# Designing an antibody Fv against an AlpA family phage regulatory protein

Target, from Rhodobacterales: MEQETYPERLLPMDDVEAMTGKKRATIYRDIALGRFPAPVKSGGSSRWLLSELLGYIGELKAMRDGMREPAQ

Starting Fv, numbered sequentially along each chain: VH: QVQLQQPGAELVQPGTSVRLSCKASGYTFNNYKMHWVKQRPGQGLEWIGEIIVNTGTTNYNEKFKTKATLTVDKSSSTAYMQLSSLTSEDSAVYYCTRTRRLALIFDYWGQGTLVTVSA VL: DIQMTQSPASLSASVGETVTITCRASGNIGNNLAWYQQKQGKSPQLLVYNANKLADGVPSRFSGSESGTQYSLKINSLQPEDFGSYYCQHYSDGSSTFGSGTKLELK

A model of the two together, with the target as the first chain:
Amino acid sequence: MEQETYPERLLPMDDVEAMTGKKRATIYRDIALGRFPAPVKSGGSSRWLLSELLGYIGELKAMRDGMREPAQ
Amino acid sequence: QVQLQQPGAELVQPGTSVRLSCKASGYTFNNYKMHWVKQRPGQGLEWIGEIIVNTGTTNYNEKFKTKATLTVDKSSSTAYMQLSSLTSEDSAVYYCTRTRRLALIFDYWGQGTLVTVSA
Amino acid sequence: DIQMTQSPASLSASVGETVTITCRASGNIGNNLAWYQQKQGKSPQLLVYNANKLADGVPSRFSGSESGTQYSLKINSLQPEDFGSYYCQHYSDGSSTFGSGTKLELK
């Protein structure tokens, strides 16, 4: 019996800070600027989708790998 | 492959409104910003505004604050721009173009929609 | 708000010549400047970003530079496909401003 796949996780602020190395204030500033994924609410608390955080990290890798020296 | 699909043309009457569409494919729509750019025939490029797809937050060029309204439909990966109270000055090609979240260059452009406001 | 003053408005040149197009920013924008090429009837295409970085696939005869608030696009040894319009663009979070454009025509 196969269950529906749940690739998504909800992360609290402490885990987001640990994953990204950003402090809370920076995270909210970056959200307002459109530079960081916005949270969803879960039980009145802000939570971040793991998939969106991984996408953000992928963008940082792309900047390091391609945007500093464009691929030819 | 990244594509931004726009209708080729719209013929509209003065005083009416039109909603232009920009269908995105080939990338994760929610992770990017969408911008709109106006170009009147034989004229330069004017930035109209942006929408942060993730939050729906908009930022407008002051010249277009009352002319343009930007929205998105995340479920269909489509950005929209409504132009209101159309005049002949609104006859132009309108491009959608995207920026990455962290790199603010316009890396992919739609083919543009030619809006003609006939008198 | 930052304004971009682009010059010249038009420029006639022959194949093989070297041309330079300039933009001046009304304030400090650092390297937040791009150059776009638009051929007749086509969408703009990115040439240069961060003032002096060539976009993927752009020939090395194009180069961008900055000095203070002045930014230049240089095209060495013009080719037939280089004729068209060129625009500088200042970019920042929540704002973007294009220069007025330079039409580069075959002499």
């Amino acid at each position: 019996m196969e269950q529906e796949t749940y690739p998504e996780r909800l992360l609290p602020m402490d885990d987001v800070e640990a994953m990204t190395g950003k402090k809370r204030a920076t995270i909210y500033r970056d959200i307002a600027l459109g530079r960081f994924p916005a949270p969803v609410k879960s039980g009145g608390s802000s939570r971040w989708l793991l998939s969106e955080l991984l996408g953000y990290i992928g963008e940082l890798k792309a900047m390091r790998d391609g945007m500093r020296e464009p691929a030819q | 492959q990244v594509q931004l699909q726009q209708p080729g043309a719209e013929l509209v009457q003065p005083g009416t409104s039109v909603r232009l569409s920009c269908k995105a494919s080939g990338y994760t729509f929610n992770n990017y910003k969408m911008h709109w750019v106006k170009q009147r025939p034989g004229q330069g490029l004017e930035w109209i505004g942006e929408i942060i797809v993730n939050t729906g937050t908009t930022n407008y060029n002051e010249k277009f604050k009352t002319k343009a309204t930007l929205t998105v439909d995340k479920s269909s990966s489509t950005a929209y721009m409504q132009l209101s109270s159309l005049t002949s000055e609104d006859s132009a090609v309108y491009y959608c173009t995207r920026t990455r979240r962290l790199a603010l260059i316009f890396d992919y452009w739609g083919q543009g929609t030619l809006v003609t406001v006939s008198a | 708000d930052i304004q971009m003053t682009q010059s010249p408005a038009s420029l006639s040149a022959s194949v093989g010549e070297t041309v330079t197009i300039t933009c001046r920013a009304s304030g400090n924008i650092g390297n937040n400047l791009a150059w776009y090429q638009q051929k007749q009837g086509k969408s703009p295409q990115l040439l240069v970003y961060n003032a002096n970085k060539l976009a993927d696939g752009v020939p090395s005869r194009f180069s961008g530079s900055e000095s203070g608030t002045q930014y230049s696009l240089k095209i060495n040894s013009l080719q037939p496909e280089d004729f068209g319009s060129y625009y500088c663009q200042h970019y920042s979070d929540g704002s973007s401003t294009f220069g007025s454009g330079t039409k580069l025509e075959l002499k």

All structures and binding effects described here are computed, not measured.

## CDR-H3 and its neighbors

The first design is heavy T55->A + R101->Y + L102->Y + light D93->Y. Heavy T55 grazes target A38, heavy R101 forms a salt bridge with target E59, heavy L102 rests on target R35, Y56, L60 and M63, and light D93 pairs with target R35. Computed binding goes down, with no reliable pose. Trading two salt bridges for bulky rings may contribute.

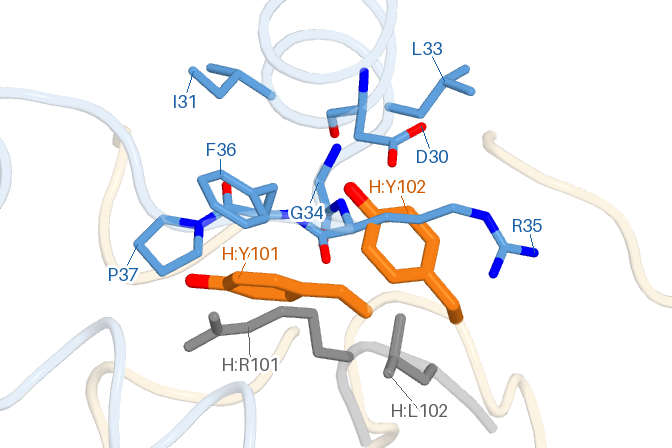
Heavy R101->Y + L102->Y overlaid on the starting pose near target R35, F36 and P37, with old side chains gray, new ones orange and the target blue. Here and below, any dashes link polar atoms that lie close in one sampled model; the text goes by what most predictions agree on, which may be fewer bonds.

Next, again from the start, comes heavy R101->L + A103->L + light Y49->F. Heavy R101 lies across target R35, F36, P37 and E59, while heavy A103 and light Y49 touch target M67. Predicted affinity increases, making this the best design so far. In a shifted pose, heavy L101 keeps the contact with target R35 through P37, heavy L103 reaches target M63, and both hydrogen-bond to target E59 through their backbones. Light F49 covers target G66 and M67. Nonpolar packing and backbone bonds seem to outweigh the lost salt bridge.

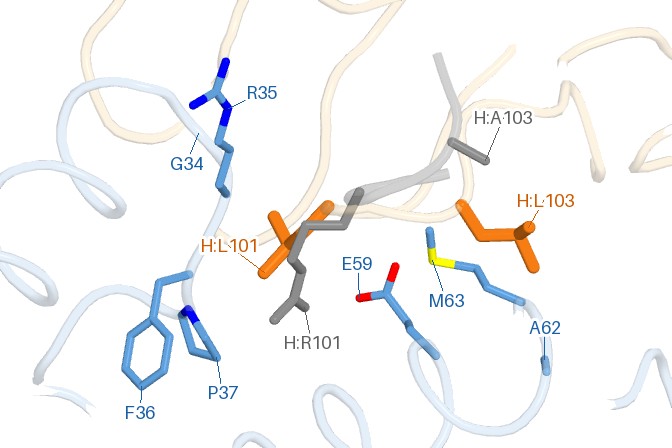
Heavy R101->L + A103->L beside target F36, P37, E59 and M63.

Building on that, heavy T55->N + G56->D + L101->M + light F49->Y changes heavy L101 again, along with heavy T55 (on target A32), heavy G56 (no steady contact) and light F49 (on target G66 and M67). Computed binding holds level, so the edits are dropped. Heavy M101 keeps leucine's contacts, suggesting that another flexible, nonpolar side chain fits. Heavy N55 and light Y49 gain hydrogen bonds to the target backbone, but others disappear.

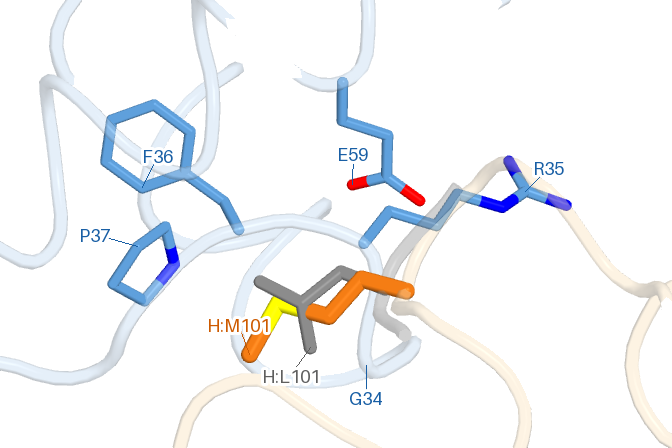
Heavy L101->M next to target G34, R35, F36 and P37.

In heavy T99->S + L103->I + light F49->Y + K53->R, the replaced residues touch nothing steadily (heavy T99), target E59 and M63 (heavy L103), and target D65 through M67 (the light pair). The design is far less likely to bind, by the model. No dependable pose emerges to explain why such conservative swaps cost so much.

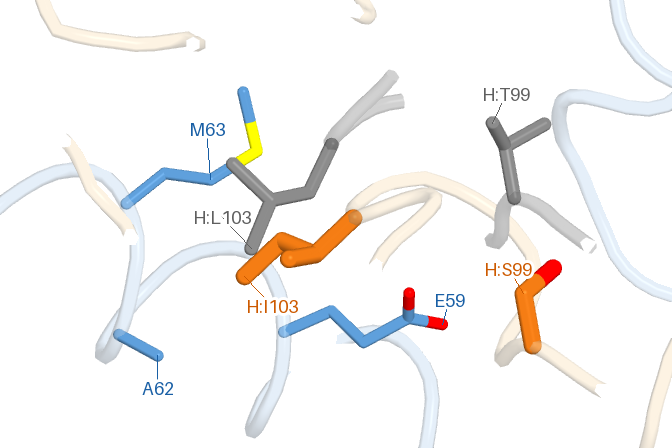
Heavy T99->S + L103->I with target E59, A62 and M63.

## Heavy CDR1, CDR2 and the central contacts

Heavy N31->S + light F49->Y alters both flanks. Heavy N31 hydrogen-bonds to target E52 and the target A38 backbone, and light F49 sits on target G66 and M67. Predicted affinity decreases. Heavy S31 keeps only the E52 bond, light Y49 loses steady contact, and heavy L103 leaves target M63, so the interface appears to loosen broadly.

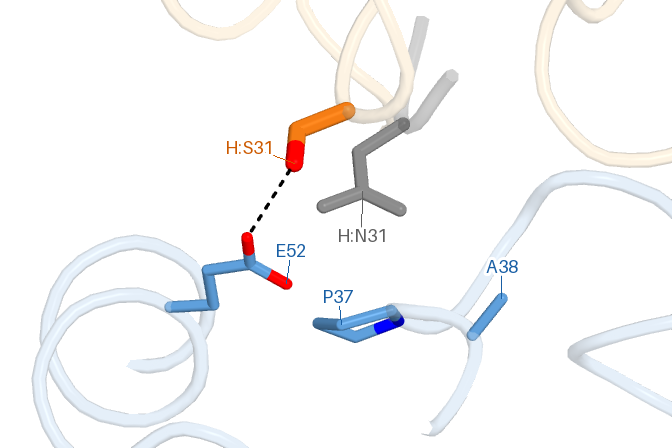
Heavy N31->S near target P37, A38 and E52.

Heavy I52->F + L101->N + light F49->L replaces three nonpolar contacts, with target L33, R35 through P37, and G66 and M67, respectively. Computed binding falls sharply, leaving no trustworthy pose. A short, polar asparagine plausibly suits target F36 and P37 poorly, though the other edits could matter as much.

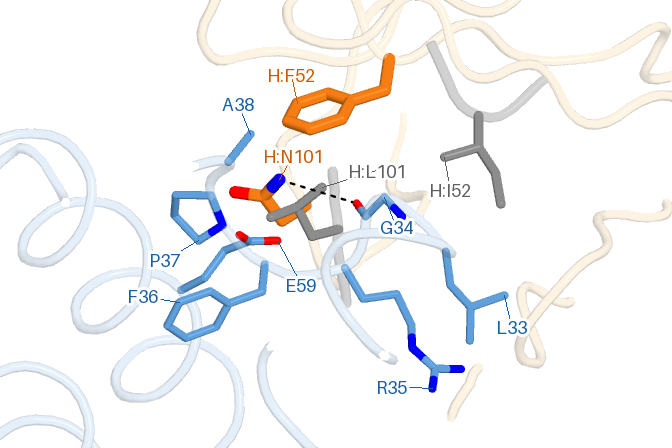
Heavy I52->F + L101->N around target L33, F36 and P37.

Heavy I52->R + L101->E + L102->I + light A55->D revisits the two heavy positions. It also changes heavy L102, which spans target R35, Y56, E59, L60 and M63, and light A55, which skims target M67. Predicted affinity decreases steeply, and the model cannot place the Fv with confidence. One suspect is the glutamate, a negative charge introduced near target E59.

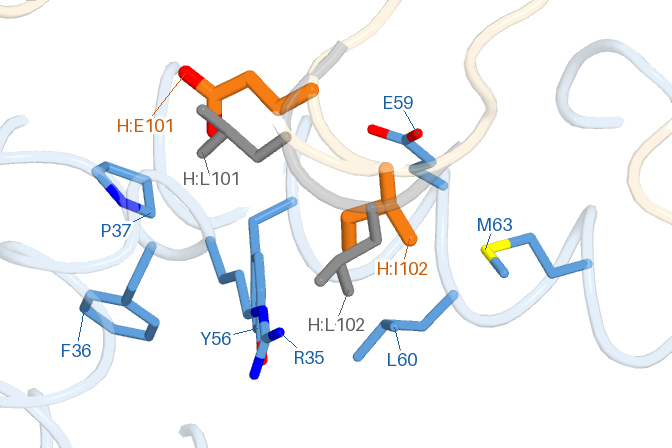
Heavy L101->E + L102->I among target R35, Y56, E59 and L60.

## The edges of the site

With heavy T28->G + light L54->I, the residues replaced lean on target E52 and brush target M67, respectively. Computed binding is essentially unchanged, and neither edit is kept. Heavy G28 loses its contact and light I54 remains marginal, so these contacts probably contribute little.

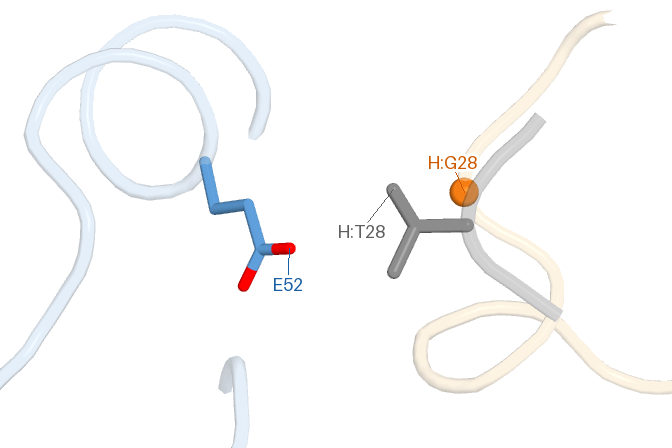
Heavy T28->G beside target E52.

Heavy T28->R + R100->S + light K53->L + L54->F involves the same two positions, plus heavy R100 on target E59 and light K53 on target D65 and G66. The design is about as likely to bind, by the model, and is set aside. Heavy R28 makes a salt bridge with target E52, and light F54 forms backbone bonds with target M67 and R68. Reduced contact with target E59 and D65 may cancel those gains.

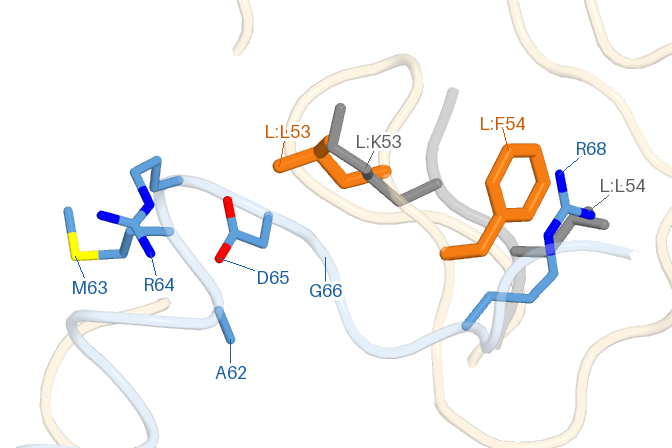
Light K53->L + L54->F along target D65, G66 and R68.

## Around the target's G34 loop and E59 helix

Heavy K33->I + T55->S + R100->K + L101->N changes the residues resting on target G34, A32, E59 and R35 through P37, in that order. Computed binding goes down a long way, with no credible pose. Asparagine at heavy 101 is again a suspect, but it is never tested alone.

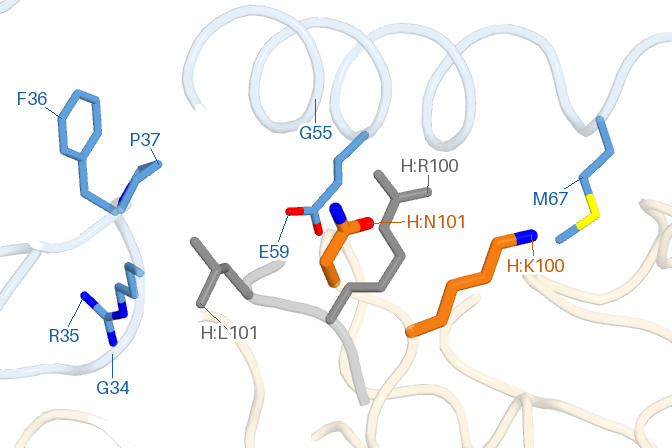
Heavy R100->K + L101->N overlaid on the earlier pose near target F36, P37 and E59.

In heavy L103->I + light F49->V, the leucine starts on target M63 and the phenylalanine on target G66 and M67. This design is less likely to bind, by the model. Heavy I103 retains its contacts, but light V49 loses touch, and the pose shifts, breaking heavy N31's hydrogen bonds. Valine may be too short to replace the ring.

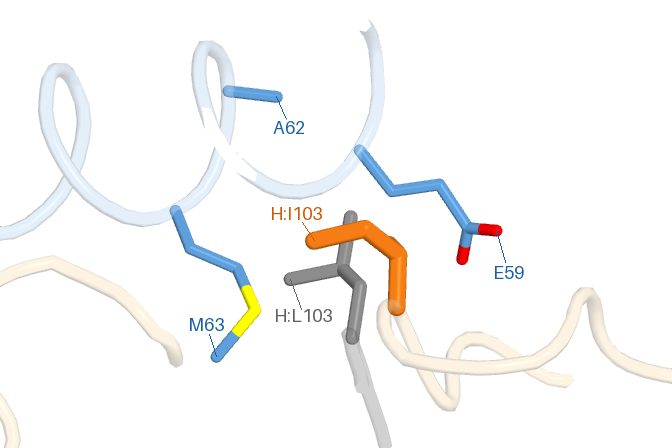
Heavy L103->I against target E59 and M63.

Heavy T55->F + light N50->Y puts rings where threonine touches target A32 and asparagine hydrogen-bonds to the target M63 backbone. Predicted affinity decreases greatly. Without a reliable pose, crowding at these close contacts is only a guess.

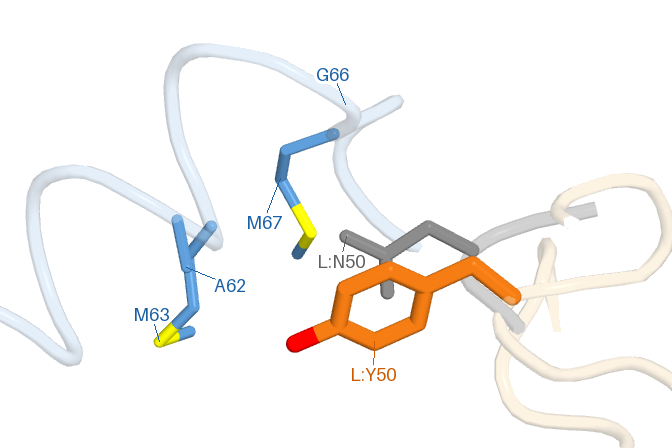
Light N50->Y near target A62, M63 and G66.

Heavy K33->G + R100->G + L101->Y removes the side chains touching target G34 and E59 and enlarges the one on target F36 and P37. Computed binding drops heavily, and no convincing pose remains. The glycines may sacrifice both packing and loop rigidity, and tyrosine may be too bulky.

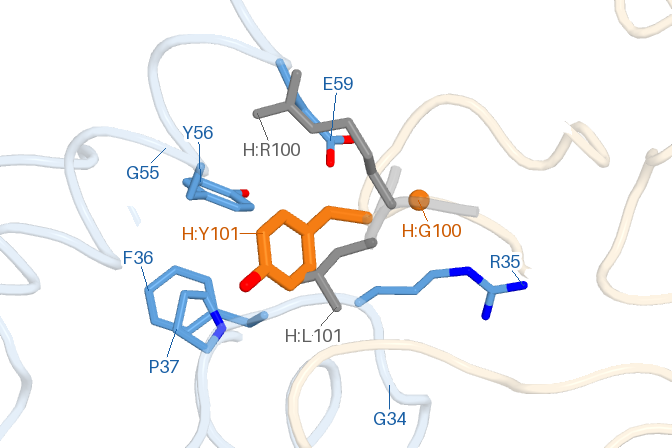
Heavy R100->G + L101->Y with target F36, P37 and E59.

Heavy K33->R + L102->Q changes the lysine on target G34 and the leucine lying between target R35 and the helix bearing Y56 and L60. Up goes computed binding, and this becomes the best design so far. Heavy Q102 still lies against target Y56 and L60 while hydrogen-bonding to the target R35 backbone. Heavy R33 bonds to the target L33 backbone, despite the like charge of target R35 nearby. Both side chains probably help by satisfying the loop's exposed backbone.

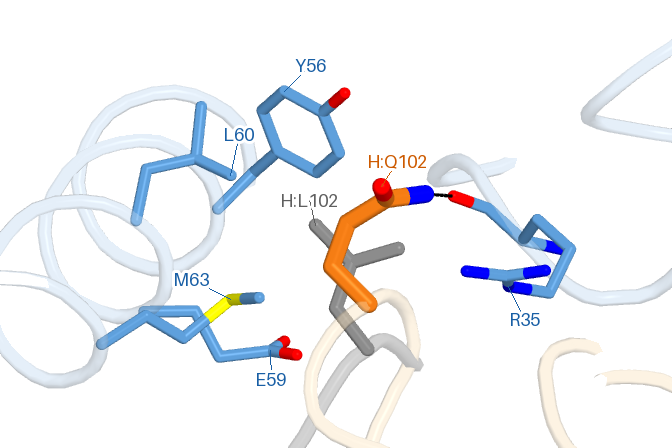
Heavy L102->Q between target R35, Y56 and L60.

On that background comes heavy N31->S + F106->L + light F49->Y + K53->R. Heavy N31 now only grazes the target around P37, and heavy F106 has no steady contact. Light F49 covers target A62, G66 and M67, and light K53 bonds to the target R64 backbone. Predicted affinity increases, and the edits are kept. The pose shifts: heavy S31 meets target P37 and bonds to the target A38 backbone, light R53 bonds to the target D65 backbone, and light Y49 barely reaches target A62. Heavy Q102 gains another bond to target R35. Three of these edits appeared in earlier setbacks, so their value seems to depend on context.

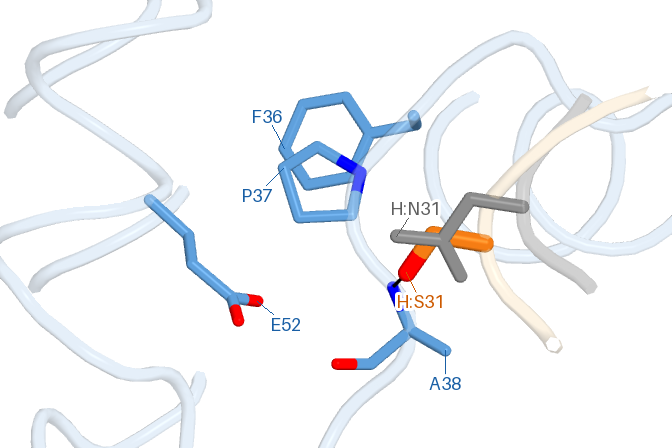
Heavy N31->S beside target P37, A38 and E52.

## The interface as a whole

This last design is the best overall, with a confidently modelled interface and predicted binding far above the start: VH: QVQLQQPGAELVQPGTSVRLSCKASGYTFNSYRMHWVKQRPGQGLEWIGEIIVNTGTTNYNEKFKTKATLTVDKSSSTAYMQLSSLTSEDSAVYYCTRTRLQLLILDYWGQGTLVTVSA VL: DIQMTQSPASLSASVGETVTITCRASGNIGNNLAWYQQKQGKSPQLLVYNANRLADGVPSRFSGSESGTQYSLKINSLQPEDFGSYYCQHYSDGSSTFGSGTKLELK

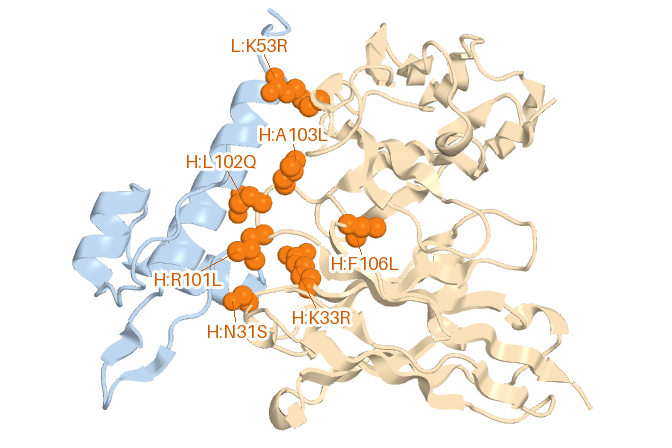
The final complex, with the target pale blue, the Fv pale orange and side chains that differ from the start as orange spheres.

The predictions favor an interface centered on heavy 101 to 103, whose backbone hydrogen-bonds to target E59. Heavy 101 suits leucine or methionine over target F36 and P37. Heavy 102 suits glutamine, which combines packing on target Y56 and L60 with bonds to target R35, and heavy 103 suits leucine on target M63.

Around that core, they favor polar side chains that reach the target backbone: heavy S31 and R33, and light N50 and R53. Salt bridges from heavy R100 to target E59 and from light D93 to target R35 complete the site.

The edits to avoid, though all were tested in combination, are asparagine, glutamate or tyrosine at heavy 101, aliphatic residues at light 49, and large rings at heavy 52, 55 or 102 or light 50.